How do you grip a protein surface where exposed leucine, isoleucine and valine side chains sit among glutamates? The binder has to cover the greasy parts without burying a charge that has no partner. That is the problem posed to a nanobody by this site of helices and loops on bacterial 6,7-dimethyl-8-ribityllumazine synthase.

Target: MARIFEGGLSGEGARFGLVVSRFNELITRPLLEGALGALRRHGVREEDVDVAWVPGAFEIPVVAQKMAESGRYNAVVALGAVIRGATPHFDYVAGEAAKGVAAAALKTGVPVIFGVLTTDTIEQAVERAGTKGGNKGWDAAVSAVEMADLMRRLSRAVEEDGHRVVEQ

Starting nanobody: QWQLVESGGGLVQAGGSLRLSCTASGFSIRNLLAGWYRQTAGNEREWVAFITGSGFTRYADSVKGRFTISRDNAKNTVYLQMNSLKPEDTAVYYCATEDLDLGSPVSWGQGTPVTVSS

Structure prediction before any mutation:
Amino acid sequence: MARIFEGGLSGEGARFGLVVSRFNELITRPLLEGALGALRRHGVREEDVDVAWVPGAFEIPVVAQKMAESGRYNAVVALGAVIRGATPHFDYVAGEAAKGVAAAALKTGVPVIFGVLTTDTIEQAVERAGTKGGNKGWDAAVSAVEMADLMRRLSRAVEEDGHRVVEQ
Amino acid sequence: QWQLVESGGGLVQAGGSLRLSCTASGFSIRNLLAGWYRQTAGNEREWVAFITGSGFTRYADSVKGRFTISRDNAKNTVYLQMNSLKPEDTAVYYCATEDLDLGSPVSWGQGTPVTVSS
């Protein structure tokens, strides 16, 4: 039977970094509100969450990587809004933000969740920045809790397996 | 010069209604995203409602069905109609606008206090 690892949804004892873009701030504030609400709902203490505001989505990766490299956080969440008709060089900004977040996660081994809205219209962004059931920031934070716990479980299993081998 | 001024706040009994207004001077709100936010002492501003340039609206769960955001571009004004008010709606209400095309700084009003008594 295969050994199955799944992250749980309890954030108790975990620490999170949130990187939030100021560009499109009226949309990204409810994204942050959603993320903070989800973390609280899943047992994360307020003092275990740090929020860093950055000018735009292009600046997210460097700050996300700095947070991930610090060893302070069990996961990092990137929050922003990039809207095709509203953002100069939309494809470039959206692509570089996504690539940089993925690279930061791979380089550090710390989950970095991409909670950046990339939409064609303002209305699409507003639809996804509202209520709990339609807030990408909320959903990103739930994913961060799950990934933090999954990584913890994997690390424990590797350590325990290595201990058994040495004892042989 | 460039200002958003909220008005229409005050003291109201639970179950009552208020209509908040937010009038821009020095710039046009046409085609801008507009929103209402509220703040209680010691807390961060909480999002209440959006309205886009095209008239599309969204509401926080806590106010959905009770509050209605609207705009009148000819009067350069955004409104928040608040019905069935609860003591939990007590806050300072702020309007805000943002030109999403330019990533310009958010324009915030100075706020209008609303108190809902039992």
């Amino acid at each position: 039977m295969a050994r199955i690892f799944e992250g749980g949804l309890s954030g108790e004892g975990a620490r999170f970094g949130l990187v939030v873009s100021r560009f499109n701030e009226l949309i990204t504030r409810p994204l942050l509100e959603g993320a903070l609400g989800a973390l609280r709902r899943h047992g994360v203490r307020e003092e275990d969450v740090d929020v860093a505001w950055v000018p735009g989505a292009f600046e997210i990766p460097v700050v996300a990587q700095k947070m991930a490299e610090s060893g302070r956080y069990n996961a990092v969440v990137a929050l922003g809004a990039v809207i095709r008709g509203a953002t100069p060089h939309f494809d470039y900004v959206a692509g570089e933000a996504a690539k940089g977040v993925a690279a930061a996660a791979l380089k550090t081994g710390v989950p970095v969740i991409f909670g950046v809205l990339t939409t064609d219209t303002i209305e699409q962004a507003v639809e996804r920045a509202g209520t709990k059931g339609g807030n990408k920031g909320w959903d990103a934070a739930v994913s961060a809790v799950e990934m933090a716990d999954l990584m913890r479980r994997l690390s424990r299993a590797v350590e325990e397996d290595g201990h058994r081998v040495v004892e042989q | 010069q460039w200002q958003l001024v909220e008005s229409g706040g005050g003291l109201v009994q639970a179950g009552g209604s208020l209509r908040l207004s937010c009038t821009a001077s020095g710039f046009s709100i046409r085609n801008l995203l507009a929103g209402w936010y509220r703040q209680t002492a010691g807390n961060e501003r909480e999002w209440v409602a959006f309205i886009t340039g095209s008239g599309f609206t969204r509401y926080a769960d806590s106010v959905k069905g009770r509050f209605t955001i609207s705009r009148d571009n000819a009067k350069n004004t955004v409104y928040l109609q608040m019905n069935s008010l609860k003591p939990e709606d007590t806050a300072v209400y702020y309007c805000a606008t943002e030109d999403l095309d330019l990533g310009s700084p958010v324009s915030w009003g100075q706020g209008t206090p609303v108190t809902v008594s039992s």

The structures, and whether each replacement helps, hurts or preserves binding, are computed rather than measured. Each variant is ranked against the template, meaning the best design so far. Numbering is sequential along each chain, not by an antibody scheme, and residues are the nanobody's unless marked as the target's.

## Trial 1: positions 33 and 103

With phenylalanine in place of Leu33 and tryptophan in place of Gly103, the variant is, by the model's reckoning, a weaker binder. Leu33 in CDR1 rests on target Leu26 and Ile27, while Gly103 in CDR3 grazes target Phe23. The variant cannot be placed reliably, so crowding by either ring is only a guess.

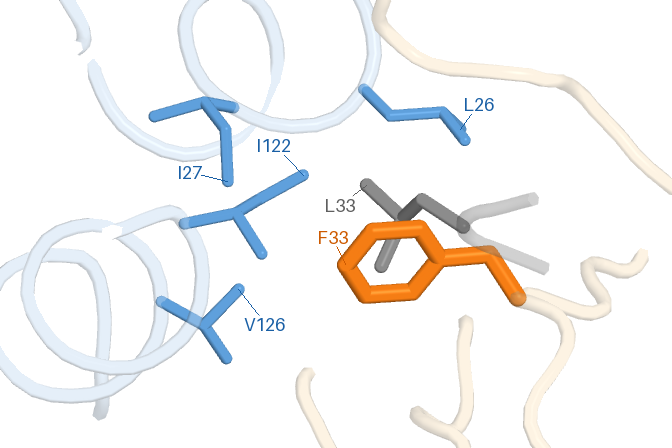
Phenylalanine (orange) in place of Leu33 (gray), with target Leu26, Ile27, Ile122 and Val126 in blue. Dashes in these pictures mark polar contacts in a single prediction; some don't hold up in repeat predictions, and the text doesn't count them.

## Trial 2: positions 96 and 102

Given threonine in place of Ala96 and isoleucine in place of Leu102, modeling suggests the binder loses affinity. In the template's CDR3, Ala96 sits against target Leu26 and Leu102 brushes target Ala86. No dependable pose emerges. A branched, polar threonine may suit that leucine poorly, but neither replacement is tested alone.

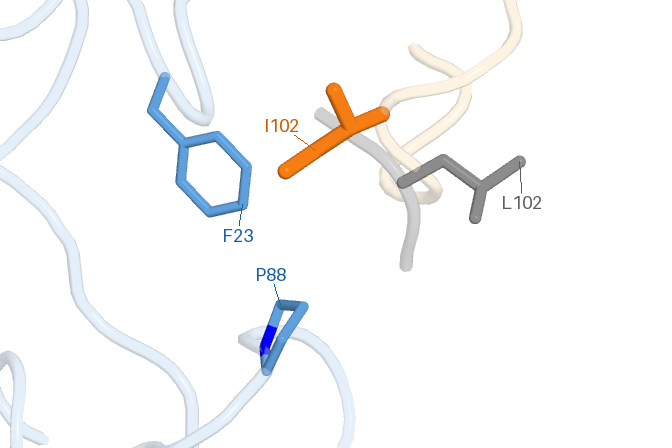
Isoleucine in place of Leu102, overlaid on the template's pose near target Phe23 and Pro88.

## Trial 3: positions 56, 58 and 106

For arginine in place of Phe56, lysine in place of Arg58 and histidine in place of Val106, predicted binding strength seems lower. In CDR2, Phe56 lies across target Glu123, Val126 and Glu127, and Arg58 hydrogen-bonds to the last one's backbone. Val106 in CDR3 covers target Glu25 and Leu26. The new contacts are uncertain, but extra positive charge apparently cannot make up for what is removed.

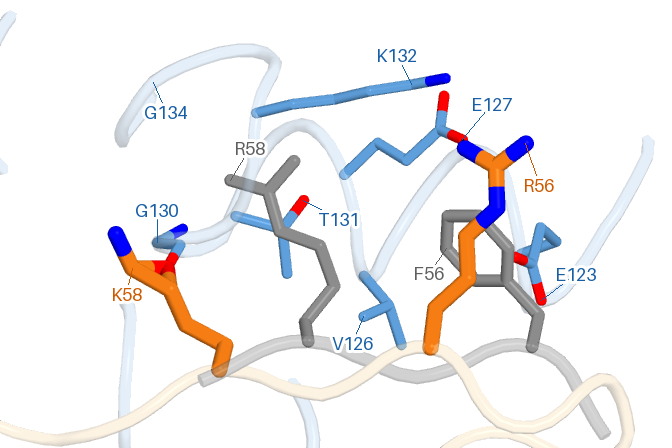
Arginine in place of Phe56 and lysine in place of Arg58, near target Glu123, Val126 and Glu127.

## Trial 4: positions 52 and 106

The binder gets tyrosine in place of both Thr52 and Val106. The computed outcome for binding is a decline. Thr52 in CDR2 hydrogen-bonds to target Glu123, and tyrosine would hold its hydroxyl much farther out. Either ring might also be too bulky, though there is no trustworthy pose to check.

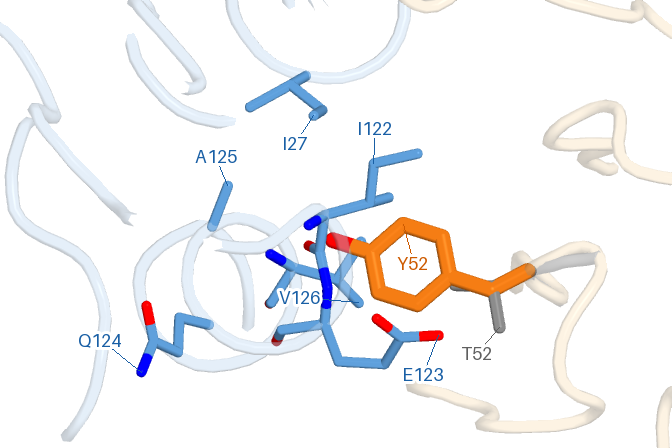
Tyrosine in place of Thr52, overlaid on the template's pose near target Ile122, Glu123 and Val126.

## Trial 5: positions 50, 58 and 103

With leucine in place of Phe50, valine in place of Arg58 and isoleucine in place of Gly103, the model reckons the variant a stronger binder. Leu50 in CDR2 keeps target Leu26 and Val126 but lets go of target Ile27 and Pro30. Val58 stays on target Val126, trading target Glu127 for target Gly130, while Ile103 only grazes target Phe23.

Elsewhere, framework Tyr37 gains target Arg29 and Thr52 gains target Val126, so smaller CDR2 side chains may let the surfaces settle closer. All three replacements enter the template.

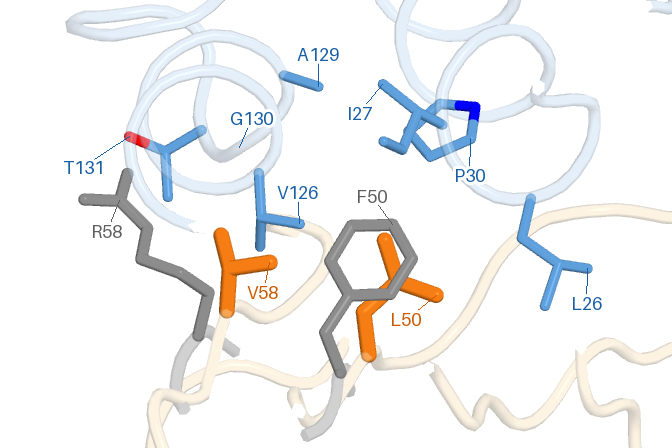
Leucine in place of Phe50 and valine in place of Arg58, near target Leu26, Pro30, Val126 and Gly130.

## Trial 6: positions 33, 56 and 96

Given isoleucine in place of Leu33, tryptophan in place of Phe56 and valine in place of Ala96, modeling suggests a large loss of affinity. No reliable pose remains. Leu33 and Ala96 both meet target Leu26, so branching near the backbone could crowd it, though the larger ring at 56 may also contribute.

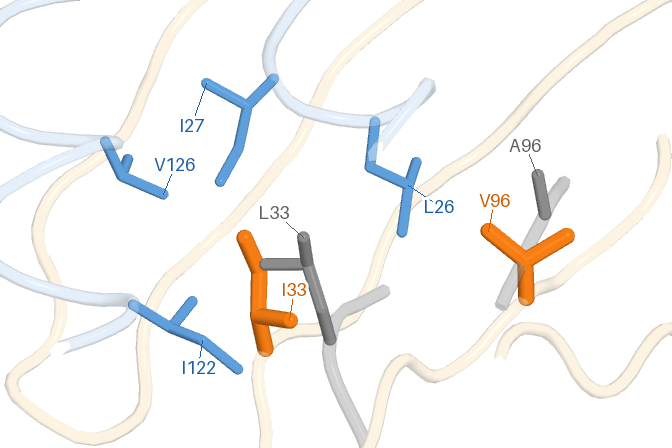
Isoleucine in place of Leu33 and valine in place of Ala96, near target Leu26 and Ile27.

## Trial 7: positions 58 and 96

For asparagine in place of Val58 and leucine in place of Ala96, predicted binding seems far weaker. The variant's placement is uncertain. Plausibly, leucine overfills the space beside target Leu26, or the polar amide is a poor partner for target Val126.

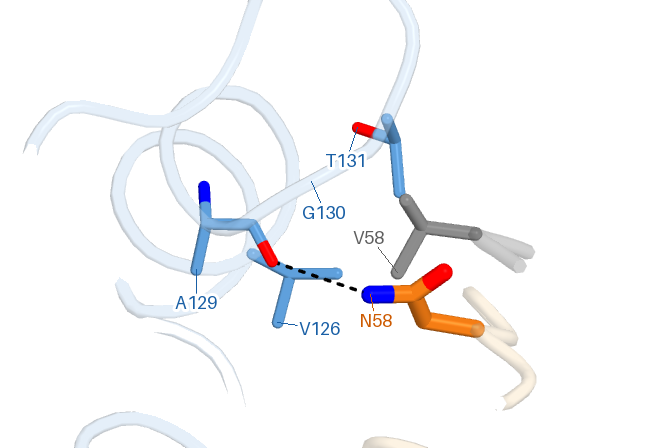
Asparagine in place of Val58, near target Val126 and Gly130.

## Trial 8: positions 98, 100 and 103

CDR3 gets arginine in place of Glu98, tyrosine in place of Leu100 and leucine in place of Ile103. Computed binding is essentially unchanged. Glu98 hydrogen-bonds to the backbone of target Asn24, Glu25 and Leu26, whereas arginine only skims that region. Position 100 loses target Asn24 and Ile122, and Leu103 has no lasting contact.

In the framework, Trp108 leaves target Leu26 while Arg45 gains a backbone hydrogen bond to target Arg29. These contacts hardly explain a tie. The template stays.

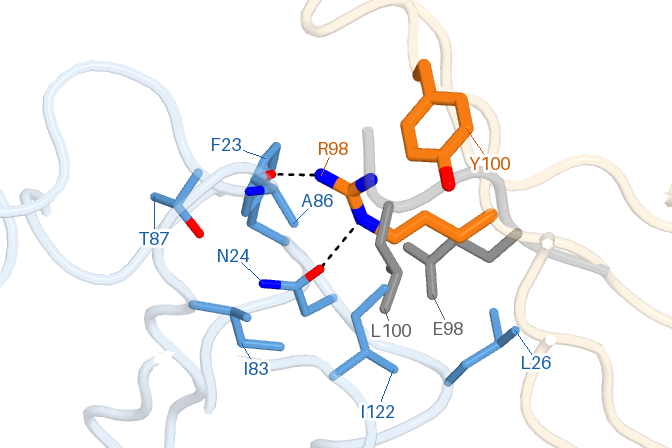
Arginine in place of Glu98 and tyrosine in place of Leu100, near target Asn24, Leu26 and Ile122.

## Trial 9: position 50

With isoleucine in place of Leu50, the variant is a weaker binder by the model's reckoning. Leucine bridges target Leu26 and Val126, but isoleucine reaches only the valine. Since the two are isomers, shape is the likely cause.

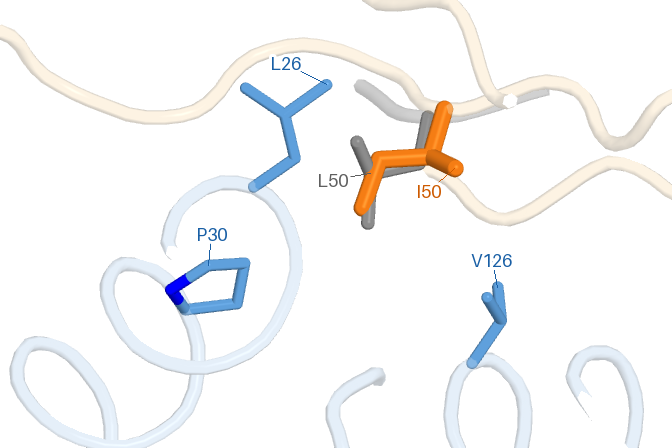
Isoleucine in place of Leu50, near target Leu26, Pro30 and Val126.

## Trial 10: position 101

Given leucine in place of Asp101, modeling suggests the binder roughly retains its affinity. This CDR3 aspartate has no consistent partner, and leucine merely brushes target Gly85, probably burying too little to matter. The template keeps Asp101.

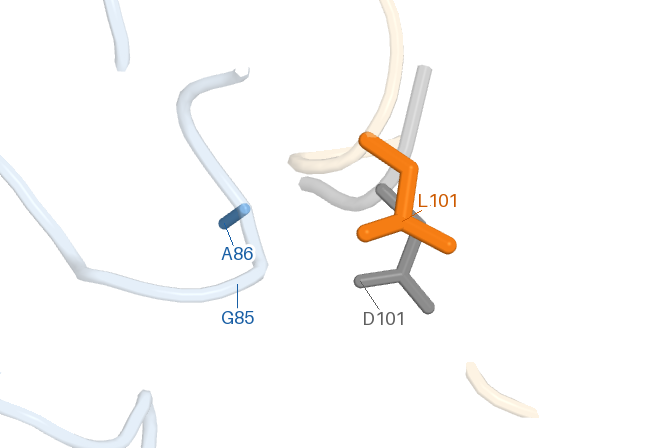
Leucine in place of Asp101, near target Gly85 and Ala86.

## Trial 11: positions 58 and 103

For alanine in place of Val58 and glycine in place of Ile103, predicted binding strength seems higher. Ala58 gives up target Gly130 and scarcely reaches target Val126, while the restored glycine grazes target Phe23 as isoleucine did. The contacts do not explain the gain, though easier seating or a freer loop might. Both replacements carry forward.

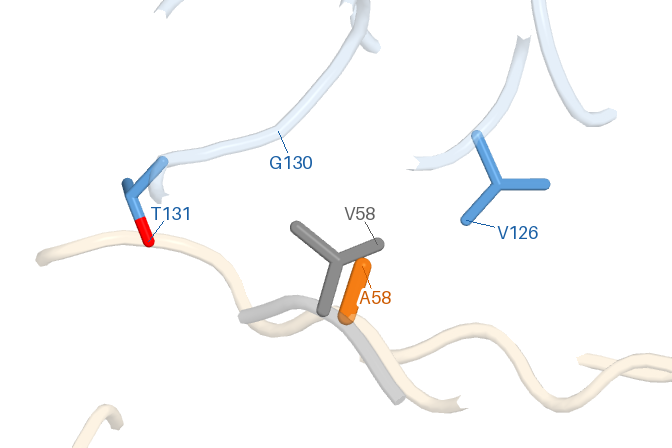
Alanine in place of Val58, near target Val126, Gly130 and Thr131.

## Trial 12: position 101 again

The updated template gets leucine in place of Asp101. The computed outcome for binding is an improvement. Where aspartate has no steady contact, leucine now nestles against target Ala86, and it is kept. The same replacement is neutral in trial 10, so its value appears to depend on position 58, 103 or both.

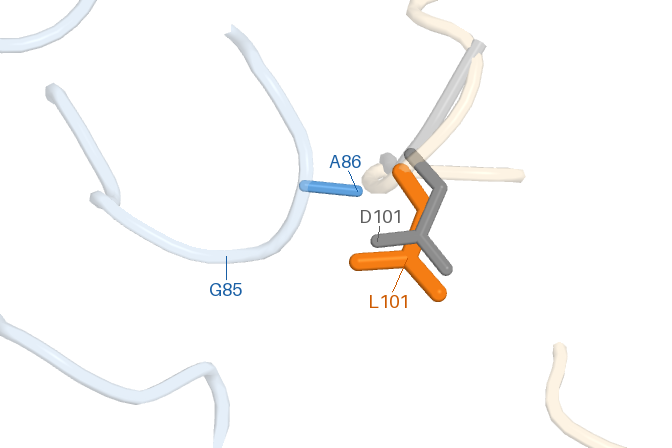
Leucine in place of Asp101, beside target Gly85 and Ala86.

## Trial 13: positions 33, 54 and 56

With isoleucine in place of Leu33, histidine in place of Ser54 and methionine in place of Phe56, the model reckons the variant a weaker binder. His54 preserves the hydrogen bond to target Glu123, and Met56 keeps the ring's partners. However, Ile33 loses target Ile27 and Leu50 loses target Val126, suggesting poorer hydrophobic packing.

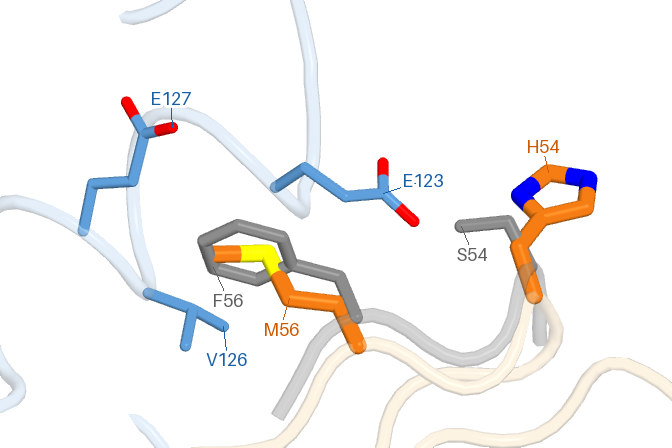
Histidine in place of Ser54 and methionine in place of Phe56, near target Glu123, Val126 and Glu127.

## Trial 14: positions 52, 59 and 100

Given arginine in place of Thr52, phenylalanine in place of Tyr59 and asparagine in place of Leu100, modeling suggests affinity drops sharply. No credible pose results. Arginine could pair with target Glu123 but may not fit threonine's space, and asparagine would replace a greasy contact with target Ile27 and Ile122. Tyr59 has no regular target contact to lose.

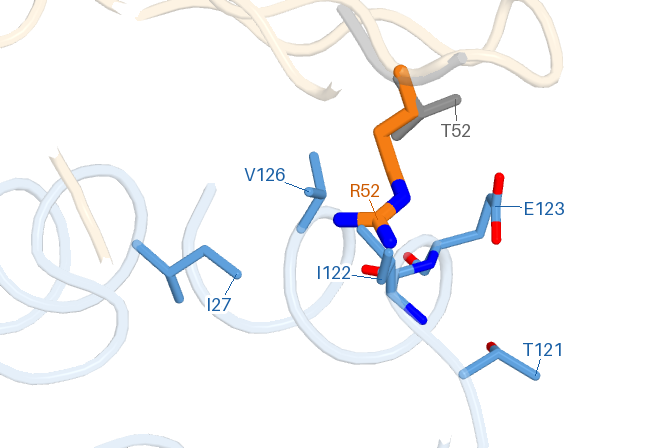
Arginine in place of Thr52, overlaid on the template's pose near target Glu123 and Val126.

## Trial 15: positions 102 and 106

For alanine in place of both Leu102 and Val106, predicted binding seems stronger. Position 102 has no steady partner before or after. Ala106 keeps target Leu26 but releases target Glu25, which Trp108 picks up, perhaps because trimming makes room for its ring. Both alanines join the template.

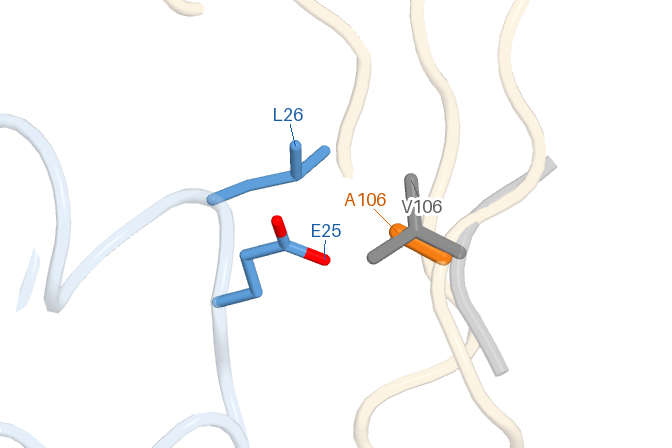
Alanine in place of Val106, near target Glu25 and Leu26.

## Trial 16: positions 33 and 98

The binder gets phenylalanine in place of Leu33 and tyrosine in place of Glu98. The computed outcome for binding is a steep decline. Both original residues touch target Leu26, so two rings may crowd it, although no reliable pose confirms this. Losing glutamate's hydrogen bonds seems an incomplete explanation, since trial 8 tolerates that.

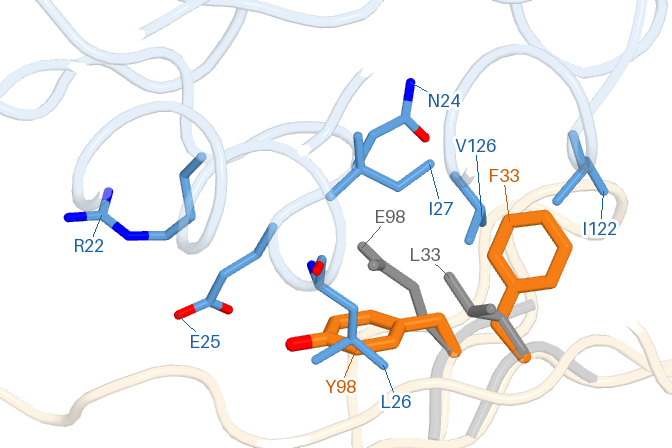
Phenylalanine in place of Leu33 and tyrosine in place of Glu98, overlaid on the template's pose near target Asn24, Glu25 and Leu26.

## What the predictions favor

The best design is that of trial 15, which differs from the start by Leu50, Ala58, Leu101, Ala102 and Ala106. It is predicted to bind far better, with a confidently modeled interface.

Final nanobody: QWQLVESGGGLVQAGGSLRLSCTASGFSIRNLLAGWYRQTAGNEREWVALITGSGFTAYADSVKGRFTISRDNAKNTVYLQMNSLKPEDTAVYYCATEDLLAGSPASWGQGTPVTVSS

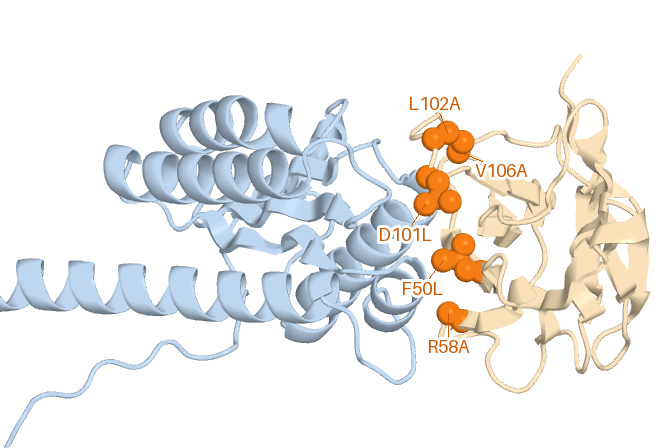
The final complex, with the target pale blue, the binder pale orange and side chains that differ from the start as orange spheres.

The predictions favor a snug enclosure of target Leu26 by Leu33, Tyr37 and Trp108, with small alanines at 96 and 106. Glu98 binds the adjoining target backbone, though it may be replaceable. Leucines suit the neighboring hydrophobic surface, with 50 on target Val126 and both 100 and 101 on target Ile122 in the final model.

Around these, they favor short hydroxyl side chains at 52 and 54 for target Glu123, Phe56 along the same helix, and a small residue at 58. The framework adds Trp47 on target Pro30 and a salt bridge from Glu44 to target Arg29.

They disfavor isoleucine at 50. With less certainty, because those replacements come in groups, they also disfavor phenylalanine or isoleucine at 33, bulky residues at 52 or 106, and enlarging Ala96.